User: The target is RES domain-containing protein from Alphaproteobacteria.
Target sequence: MMPPSRKPRDNDLIDALEASEKIIYDGRVWRVLRAGRDSLAGSRPQGRWDDGSFDVLYTAREADGALAEIYFHLMRGQPVFPSRMEFTLAEISLNLKRALKLADLAALDSLGVDTGNYGRAHFARRLTEYTRTQEIAETAHFLDFDGLIVPNARWDCDNVVIFTGRVGPEAISTIAEQSPVDWEAWKQRANFP
Starting nanobody, numbered sequentially from its first residue: QVQLVESGGGLVQAGGSLRLSCAASGFTLSAFAVGWYRQAPGKEREFVAAINDYYDKTYYADSVKGRFTISRDNAKNTVYLQMNSLKPEDTAVYYCAVLDVYDSPDSLDADYWGQGTQVTVSS

Computed backbone of the complex, before any changes:
Amino acid sequence: MMPPSRKPRDNDLIDALEASEKIIYDGRVWRVLRAGRDSLAGSRPQGRWDDGSFDVLYTAREADGALAEIYFHLMRGQPVFPSRMEFTLAEISLNLKRALKLADLAALDSLGVDTGNYGRAHFARRLTEYTRTQEIAETAHFLDFDGLIVPNARWDCDNVVIFTGRVGPEAISTIAEQSPVDWEAWKQRANFP
Amino acid sequence: QVQLVESGGGLVQAGGSLRLSCAASGFTLSAFAVGWYRQAPGKEREFVAAINDYYDKTYYADSVKGRFTISRDNAKNTVYLQMNSLKPEDTAVYYCAVLDVYDSPDSLDADYWGQGTQVTVSS
Repeated sequence: MMPPSRKPRDNDLIDALEASEKIIYDGRVWRVLRAGRDSLAGSRPQGRWDDGSFDVLYTAREADGALAEIYFHLMRGQPVFPSRMEFTLAEISLNLKRALKLADLAALDSLGVDTGNYGRAHFARRLTEYTRTQEIAETAHFLDFDGLIVPNARWDCDNVVIFTGRVGPEAISTIAEQSPVDWEAWKQRANFP
Repeated sequence: QVQLVESGGGLVQAGGSLRLSCAASGFTLSAFAVGWYRQAPGKEREFVAAINDYYDKTYYADSVKGRFTISRDNAKNTVYLQMNSLKPEDTAVYYCAVLDVYDSPDSLDADYWGQGTQVTVSS
């Protein structure tokens, strides 16, 4: 799919996102972060769903989804427990008024995301995948969505990527924090080796 | 025993080159984004370069772009900063730091810093 000539964004992508399911999300999300950090502070890590031009918070709709994302990120290529790095599991109350829902891998594939190895791509293939997912996220932010609801790559749940510049302070608050995360206990409950 | 150790600093003439190393012990660097920072006497610490942990994308401050190159060797648990075309204003103590999973690449909030290595560029 080629972007329109001279236009700043891909009009076909804009049309596709405007046709995609929009929802109000009023509920809980979970986030794992380094202990002592502000659980609501946005950042621009240039991960899967941000291109660095706006602040985001990466969260999951289930605590185990948030834990799985961090666990597999830290254990990439090495089965090493981060015993000296303490993490907090934060439970967050969230009200999004205009979230873009991309319900499953088929929805992502229809938008041109390379989903063949979603969450498990080798390093070199992540650049290709992330180029498109970051374009989707930037276009959604341009269209005034306040977040994305997308499949979690490591757990059978959704992630919620929050566009923090689109969310007022009354729409997001920390409910509880559990620190430190006990990774060995979690692995046993999650039936990992 | 979690440590970052910078090395490779020294005195060099303007226009010269140096290669800095950041070696980690007690943890695996490949799981983290790594940044290089510098602090000249009497100045605030500033971002120089970073390499992310998702797909090794590199980031540079405008003042060093095109002259400095960050790279990673996961087999050696080490990140490098190749500094070419050095200028007197590059004189500083250079630090490496480990960024958290969700940190912006130029974050100053890193929790694990090395002790630094001095780079002095004479005119």
All structures here, and all verdicts on binding, are computed estimates from predicted interfaces; nothing has been measured.
The first mutant carries F32Y in CDR1 plus D109Q and D111W in CDR3. In the starting model, F32 packs against the target's L74 and M85, D109 makes a backbone hydrogen bond to R37, and D111 forms salt bridges with R34 and R37. Claim: mutant and starting design bind about equally. True or false?

Advisor: False; the mutant is predicted to bind far worse, so the starting design remains the best so far. The model gives no trustworthy pose for it, so there are no new contacts to explain the drop, and the three mutations can't be separated.

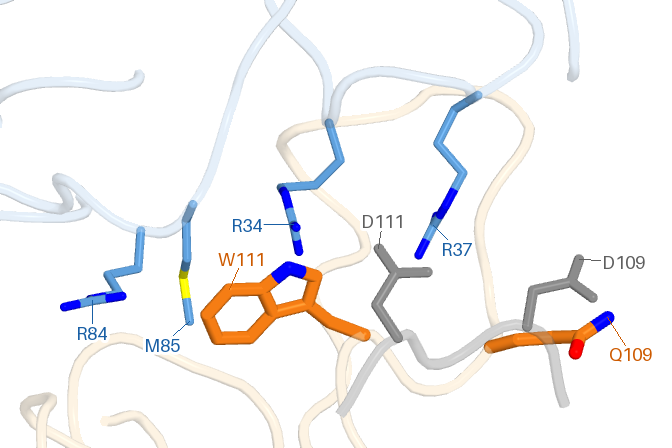
Close-up of D109Q and D111W laid onto the earlier pose, with old side chains gray, new ones orange and target residues R34, R37, R84 and M85 blue. The close-ups each come from a single predicted structure, whose polar contacts are dashed; a bond that most other predictions lack is treated as absent in the text.

User: Now A31L in CDR1, D56I in CDR2 and Y102V in CDR3, together. A31 packs on L74 and D56 on F123. Y102 packs on R31, Y58 and I70, and its backbone hydrogen-bonds to S43. Would this strengthen the grip?

Advisor: No, it weakens it greatly, by prediction, and the starting design stays in place. Again no pose can be relied on. One plausible factor is that valine lacks the aromatic ring Y102 lays against Y58 and I70, but the other two mutations may share the blame.

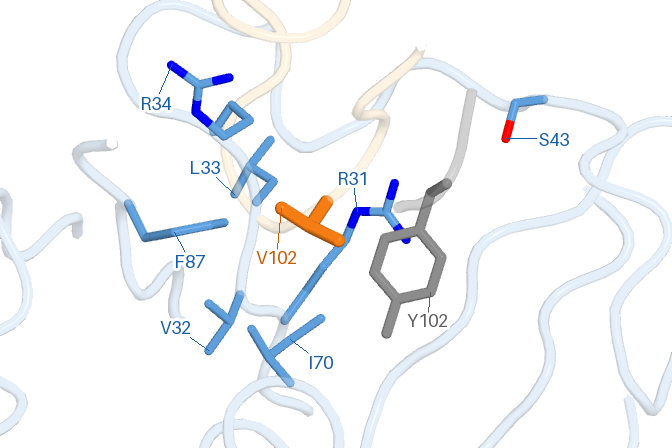
Close-up of Y102V laid onto the earlier pose, near target residues R31, S43, I70 and F87.

User: Take V101I alone, in CDR3, where V101 packs on the target's I70 and H73. True or false: this mutant binds less tightly than the best design so far?

Advisor: False; binding is predicted to be roughly equal, and V101 is kept. I101 still touches I70 and H73 and adds L74. Swapping one greasy side chain for a slightly larger one probably changes little here.

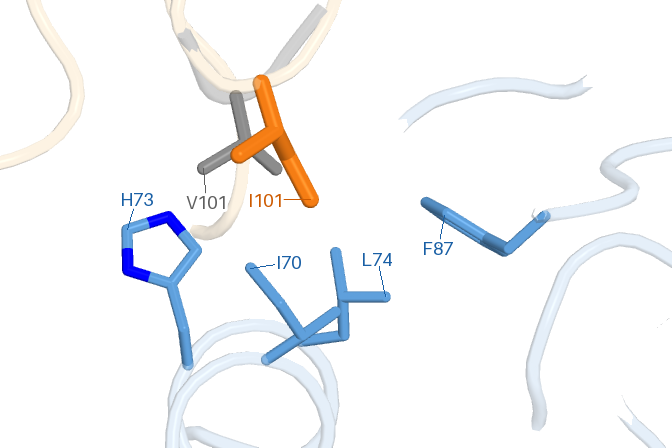
Close-up of V101I, near target residues I70, H73 and L74.

User: Suppose the best design so far acquires only A31G, in CDR1. A31 rests on L74. Which way would binding move?

Advisor: Downward, and by a lot, according to the prediction; A31 stays. No dependable pose comes back, so contacts can't say why. Glycine has no side chain and makes the backbone more flexible, which may unsettle the loop. Since this is a single mutation, the loss belongs to it.

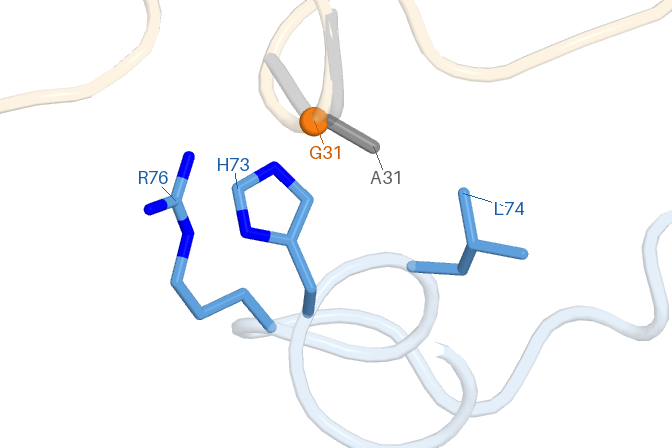
Close-up of A31G laid onto the earlier pose, near target residues H73, L74 and R76.

User: Two positions along CDR1, A33 has no steady contact with the target. Does A33K weaken or strengthen the grip?

Advisor: It strengthens it, the model predicts, and A33K is carried forward. K33 now packs on the target's P45, probably because its longer side chain can reach where alanine can't. Elsewhere, D100 and D103 gain salt bridges with R34, and D109 a backbone hydrogen bond to it, while D56 loses F123 and V101 loses I70.

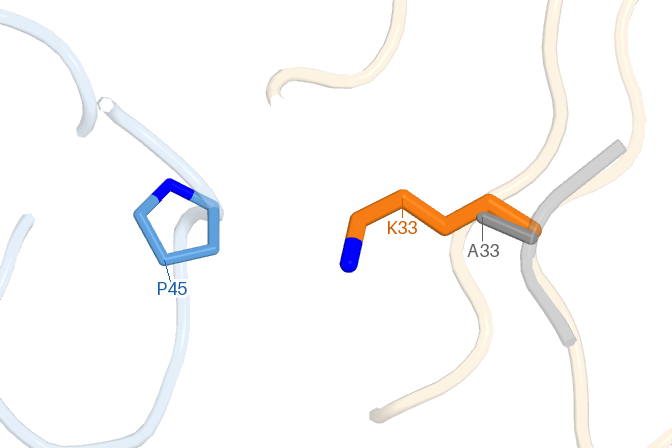
Close-up of A33K, near target residue P45.

User: In CDR2, Y59 packs on Q46 and hydrogen-bonds to it. Claim: with Y59V, the mutant and the best design so far bind about equally. True or false?

Advisor: False; the mutant is predicted to bind far better, and it becomes the best design so far. V59 itself hardly meets Q46. Instead N52 now hydrogen-bonds to Q46, Y54 hydrogen-bonds to the backbone of H73, and V2 packs on P82. A31's contact with L74, Y54's with Y130 and K57's bond to Q46 disappear. The smaller side chain may leave its neighbors room to settle better.

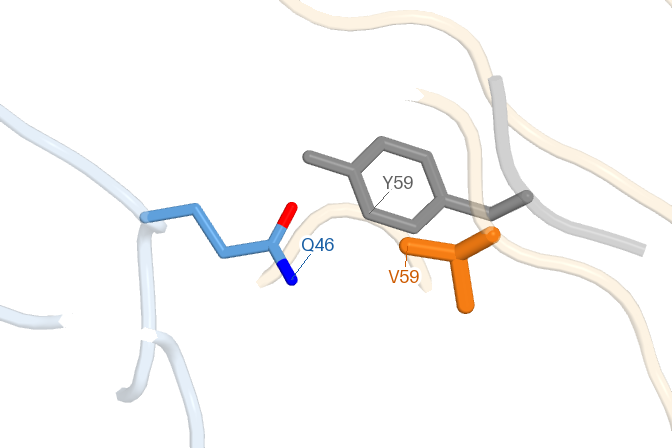
Close-up of Y59V, near target residue Q46.

User: Next come N52R and Y54L in CDR2 with S104E in CDR3. N52 hydrogen-bonds to Q46. Y54 bonds to the backbone of H73 and packs on H73, F123 and R126. S104 bonds to the backbone of R44 and packs on it. Would the trio strengthen binding?

Advisor: No, the predicted grip is far weaker, and the best design so far is unchanged. There is no credible pose to inspect. Leucine has neither the ring nor the hydroxyl of Y54, which may matter, but no single mutation can be held responsible.

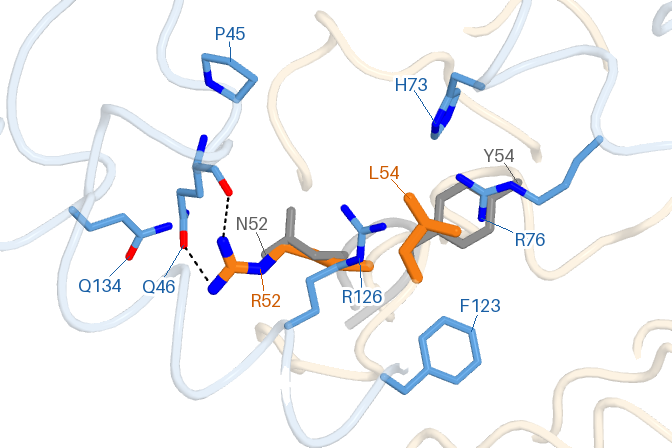
Close-up of N52R and Y54L, near target residues Q46, H73, F123 and R126.

User: Three CDR3 mutations now: Y102V, P105I and D109S. Y102 packs on Y58 and I70 and keeps its backbone bond to S43, P105 packs on P45 and Q46, and D109 pairs with R37 through a salt bridge and a backbone hydrogen bond. True or false: this mutant binds less tightly?

Advisor: True, and the predicted loss is large, so none of the three is kept. The pose is too uncertain to read. Serine removes the negative charge that D109 offers R37, a likely cost, though the effects remain tangled.

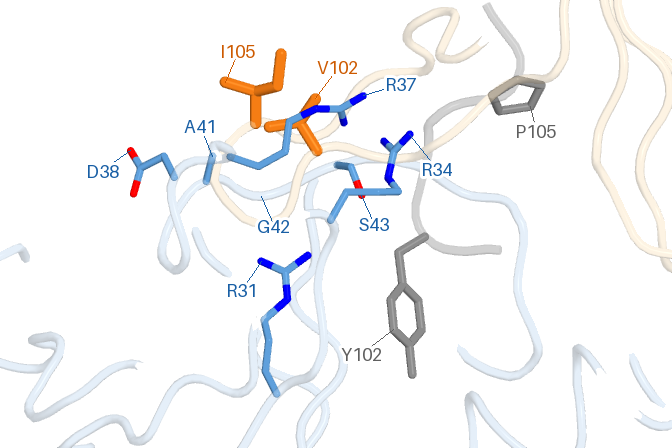
Close-up of Y102V and P105I laid onto the earlier pose, near target residues R31, R34 and S43.

User: Suppose the best design so far acquires D111Q, late in CDR3. D111 packs on R34 and M85 and forms salt bridges with R34 and R37. Which direction?

Advisor: Probably neither; predicted binding stays flat, and D111 is kept. Q111 still packs on R34 and M85 and hydrogen-bonds to R34, which may make up for the lost charge. The binder's framework residue R72 also picks up F123.

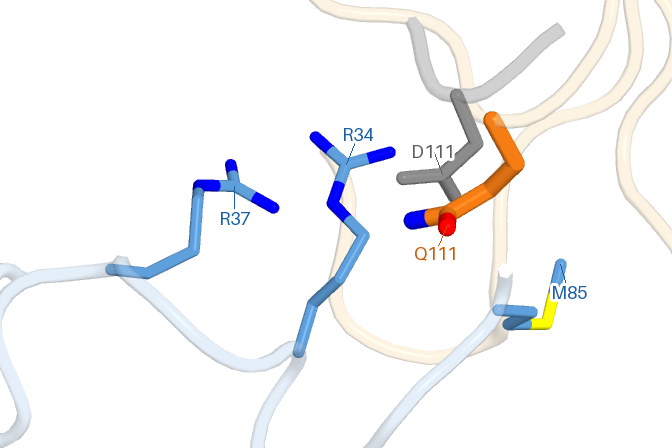
Close-up of D111Q, near target residues R34, R37 and M85.

User: Back at CDR2, V59 only grazes Q46. Does V59G weaken or strengthen the grip?

Advisor: It weakens it severely, by prediction, and V59 stays. So slight a contact doesn't account for so large a drop, and the new pose is unreliable. Glycine's added flexibility may disturb the loop.

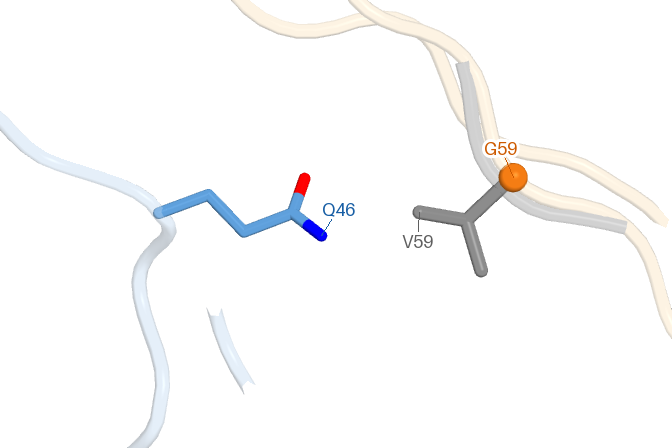
Close-up of V59G laid onto the earlier pose, near target residue Q46.

User: Consider A31W and K33R in CDR1 with Y54V in CDR2. A31 makes a backbone hydrogen bond to H73, K33 packs on P45 and bonds to its backbone, and Y54 still serves H73, F123 and R126. Claim: binding is about equal. True or false?

Advisor: False; the mutant is predicted to bind far worse and is dropped. R33 keeps both contacts with P45, but W31 packs on R76 instead, and V54 touches only Y130. D53 loses H73 and V2 loses P82, while D111 gains a salt bridge with R84. Valine is probably too small and nonpolar to replace Y54, though A31W may hurt as well.

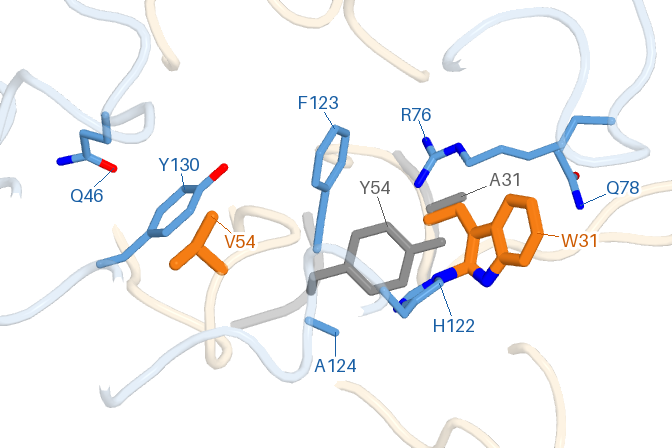
Close-up of A31W and Y54V, near target residues R76, F123 and Y130.

User: D100, in CDR3, packs on R34 and forms a salt bridge with it. Would D100N strengthen the grip?

Advisor: No, predicted binding stays roughly where it was, and D100 is retained. N100 packs on F87 instead, and D109 adds packing on R37. D103 and D111 also face R34, so the site may tolerate losing one charge.

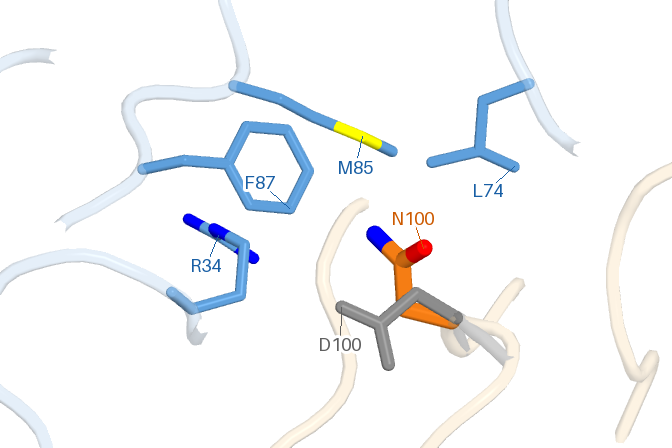
Close-up of D100N, near target residues R34 and F87.

User: Then A31G, Y54L and S104D, across the three CDRs. A31 has its backbone bond to H73, Y54 its contacts with H73, F123 and R126, and S104 its bond to the backbone of R44. True or false: the mutant binds less tightly?

Advisor: True, far less tightly in the prediction, and the best design so far stands. G31 and D104 are left with only glancing contacts, and L54 packs on R126 and Y130 but loses H73 and F123. N52 and K57 also lose their hydrogen bonds to Q46 and Q134. A31G was costly alone in the starting design, so it is a suspect, but not the only one.

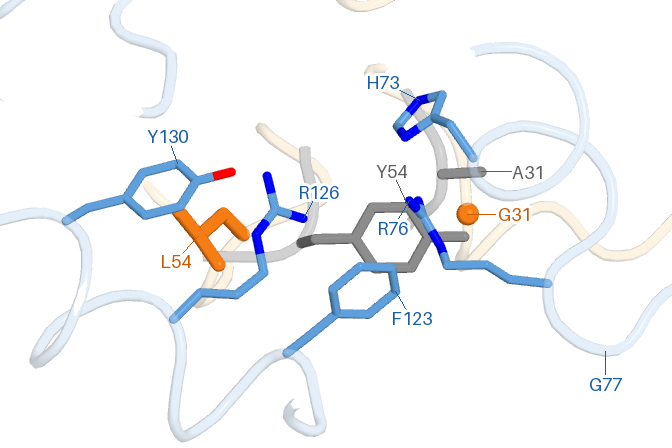
Close-up of A31G and Y54L, near target residues H73, R76, F123 and R126.

User: Suppose the best design so far acquires S30H in CDR1, Y54W in CDR2 and D111I in CDR3. S30 packs on F123, Y54 works on H73, F123 and R126, and D111 on R34, R37 and M85. Which way does binding move?

Advisor: Upward, the model predicts, and all three are carried forward. W54 keeps every contact Y54 had and adds a hydrogen bond to the side chain of H73. H30 still packs on F123. I111 gives up the salt bridges but still packs on R34 and M85. Tryptophan's larger aromatic surface is a plausible contributor, but the gain can't be assigned to one mutation.

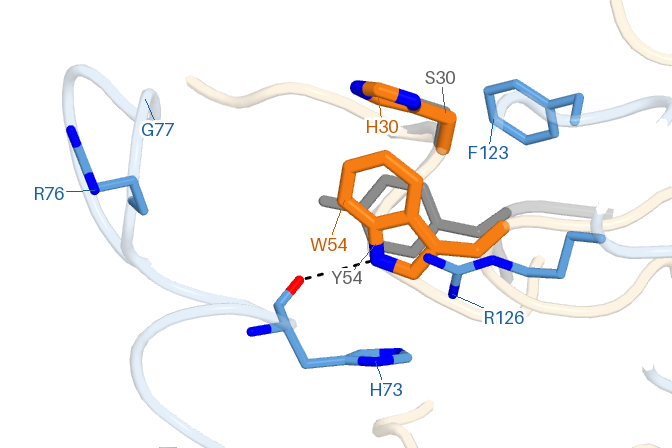
Close-up of S30H and Y54W, near target residues H73, F123 and R126.

User: Now K57Y in CDR2, with D103S and I111E in CDR3. K57 packs on Q46 and hydrogen-bonds to Q134, D103 forms salt bridges with R34 and R37, and I111 packs on R34 and M85. Does the trio weaken or strengthen the grip?

Advisor: It weakens it greatly, by prediction, and is not kept. Y57 holds Q46 but loses Q134, and S103 merely brushes R37 and P45. E111 does form salt bridges with R34 and R37, yet H30 loses F123 and N52 loses Q46. Removing D103's charge may be costly even with a new acid nearby, but the trio can't be untangled.

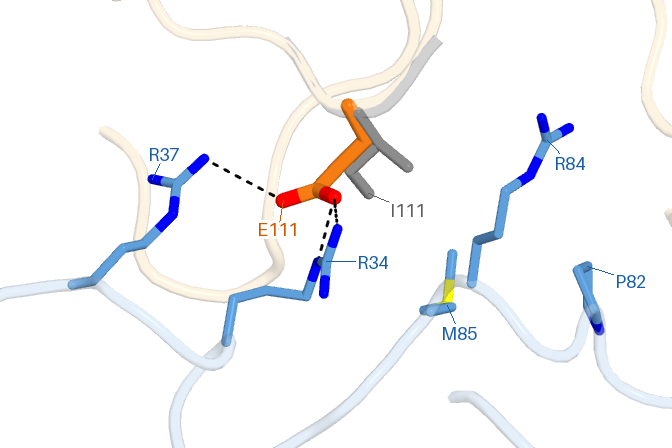
Close-up of I111E, near target residues R34, R37 and M85.

User: In CDR2, D53 packs on H73 and hydrogen-bonds to it. Claim: with D53Q, binding is about equal. True or false?

Advisor: False; the mutant is predicted to bind worse, so D53 stays. Q53 only skims F123 and R126. H30, K33 and N52 lose F123, P45 and Q46, while W54 gains G47 and Y130. The longer, uncharged glutamine is probably a poor partner for H73.

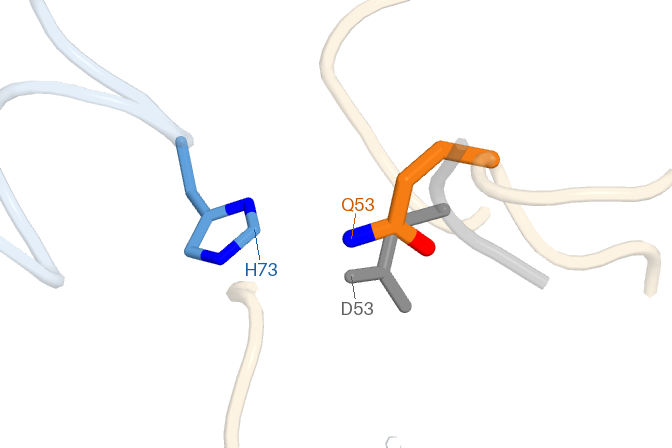
Close-up of D53Q, near target residue H73.

User: Would F27Y in CDR1, N52L in CDR2 and S104R in CDR3 strengthen the grip? F27 lightly touches Q78 and P79, N52 hydrogen-bonds to Q46, and S104 bonds to the backbone of R44.

Advisor: No, the predicted grip is weaker, and the best design so far is unchanged. Y27 packs on Q78 and P82, and L52 packs on Q46 without the hydrogen bond. R104 scarcely touches R44, and W54 loses F123 and the backbone of H73. A positive arginine beside R44 is likely unfavorable, but the blame is shared.

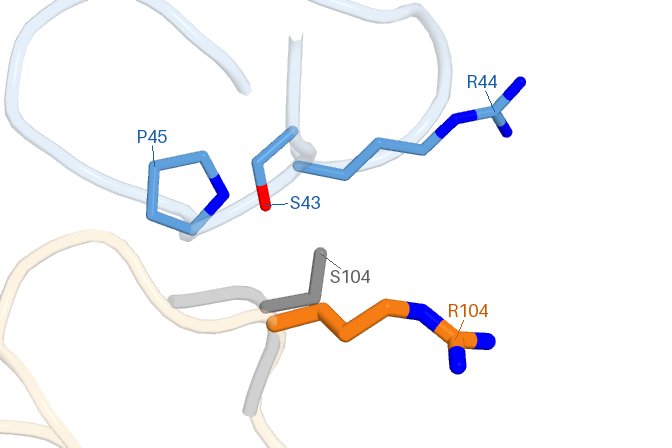
Close-up of S104R, near target residues S43, R44 and P45.

User: And I111Q alone, in CDR3, where I111 packs on R34 and M85? True or false: it binds less tightly?

Advisor: False; binding is predicted to be roughly equal, and I111 is kept. Q111 packs on R34 and hydrogen-bonds to it but loses M85, so a polar contact seems to replace a greasy one at little net cost.

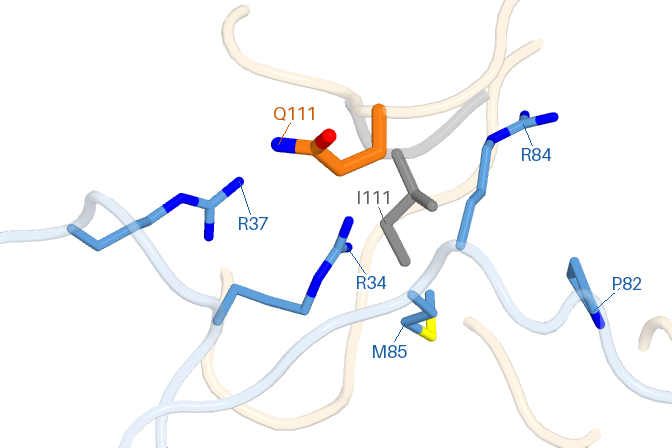
Close-up of I111Q, near target residues R34, R37 and M85.

User: Which design is the overall best, and how does it compare with the start?

Advisor: It is the one carrying S30H, A33K, Y54W, Y59V and D111I, predicted to bind far better than the starting design.
Final sequence: QVQLVESGGGLVQAGGSLRLSCAASGFTLHAFKVGWYRQAPGKEREFVAAINDWYDKTVYADSVKGRFTISRDNAKNTVYLQMNSLKPEDTAVYYCAVLDVYDSPDSLDAIYWGQGTQVTVSS

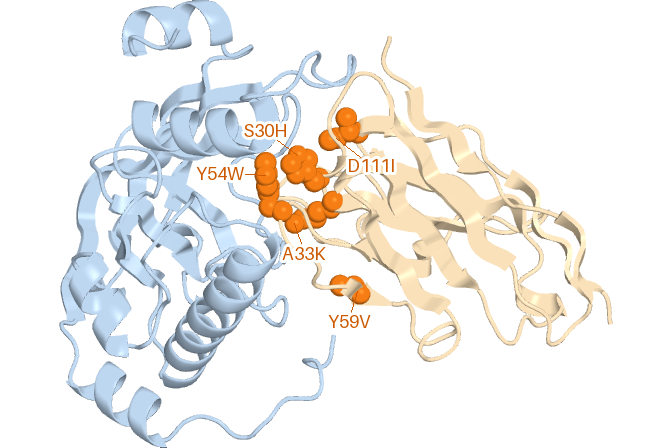
The whole final complex, with the target pale blue, the binder pale orange and the side chains that differ from the start shown as orange spheres.

User: What does this target want from a binder?

Advisor: The predictions favor three groups of contacts. In CDR2, position 54 wants a large aromatic that can also hydrogen-bond, to cover H73, F123 and R126; leucine and valine appear only in losing mutants, always with other mutations. D53 should stay, since glutamine alone costs binding at H73. Position 59 favors a small greasy valine over tyrosine or glycine.

In CDR1, keep A31, because glycine alone is very costly and larger residues appear only in losing combinations. A lysine at 33 helps by reaching P45.

In CDR3, acids suit the arginines R34 and R37, but not every one is essential: D100 tolerates asparagine, and position 111 accepts aspartate, glutamine or isoleucine. D103 and D109 look more important, though they were changed only in combinations. The same doubt covers Y102, whose ring meets Y58 and I70, and S104, where a small side chain that bonds to the backbone of R44 seems preferable to a charged one.

Avoid glycine at 31 and 59, and be wary of shrinking the aromatics at 54 and 102.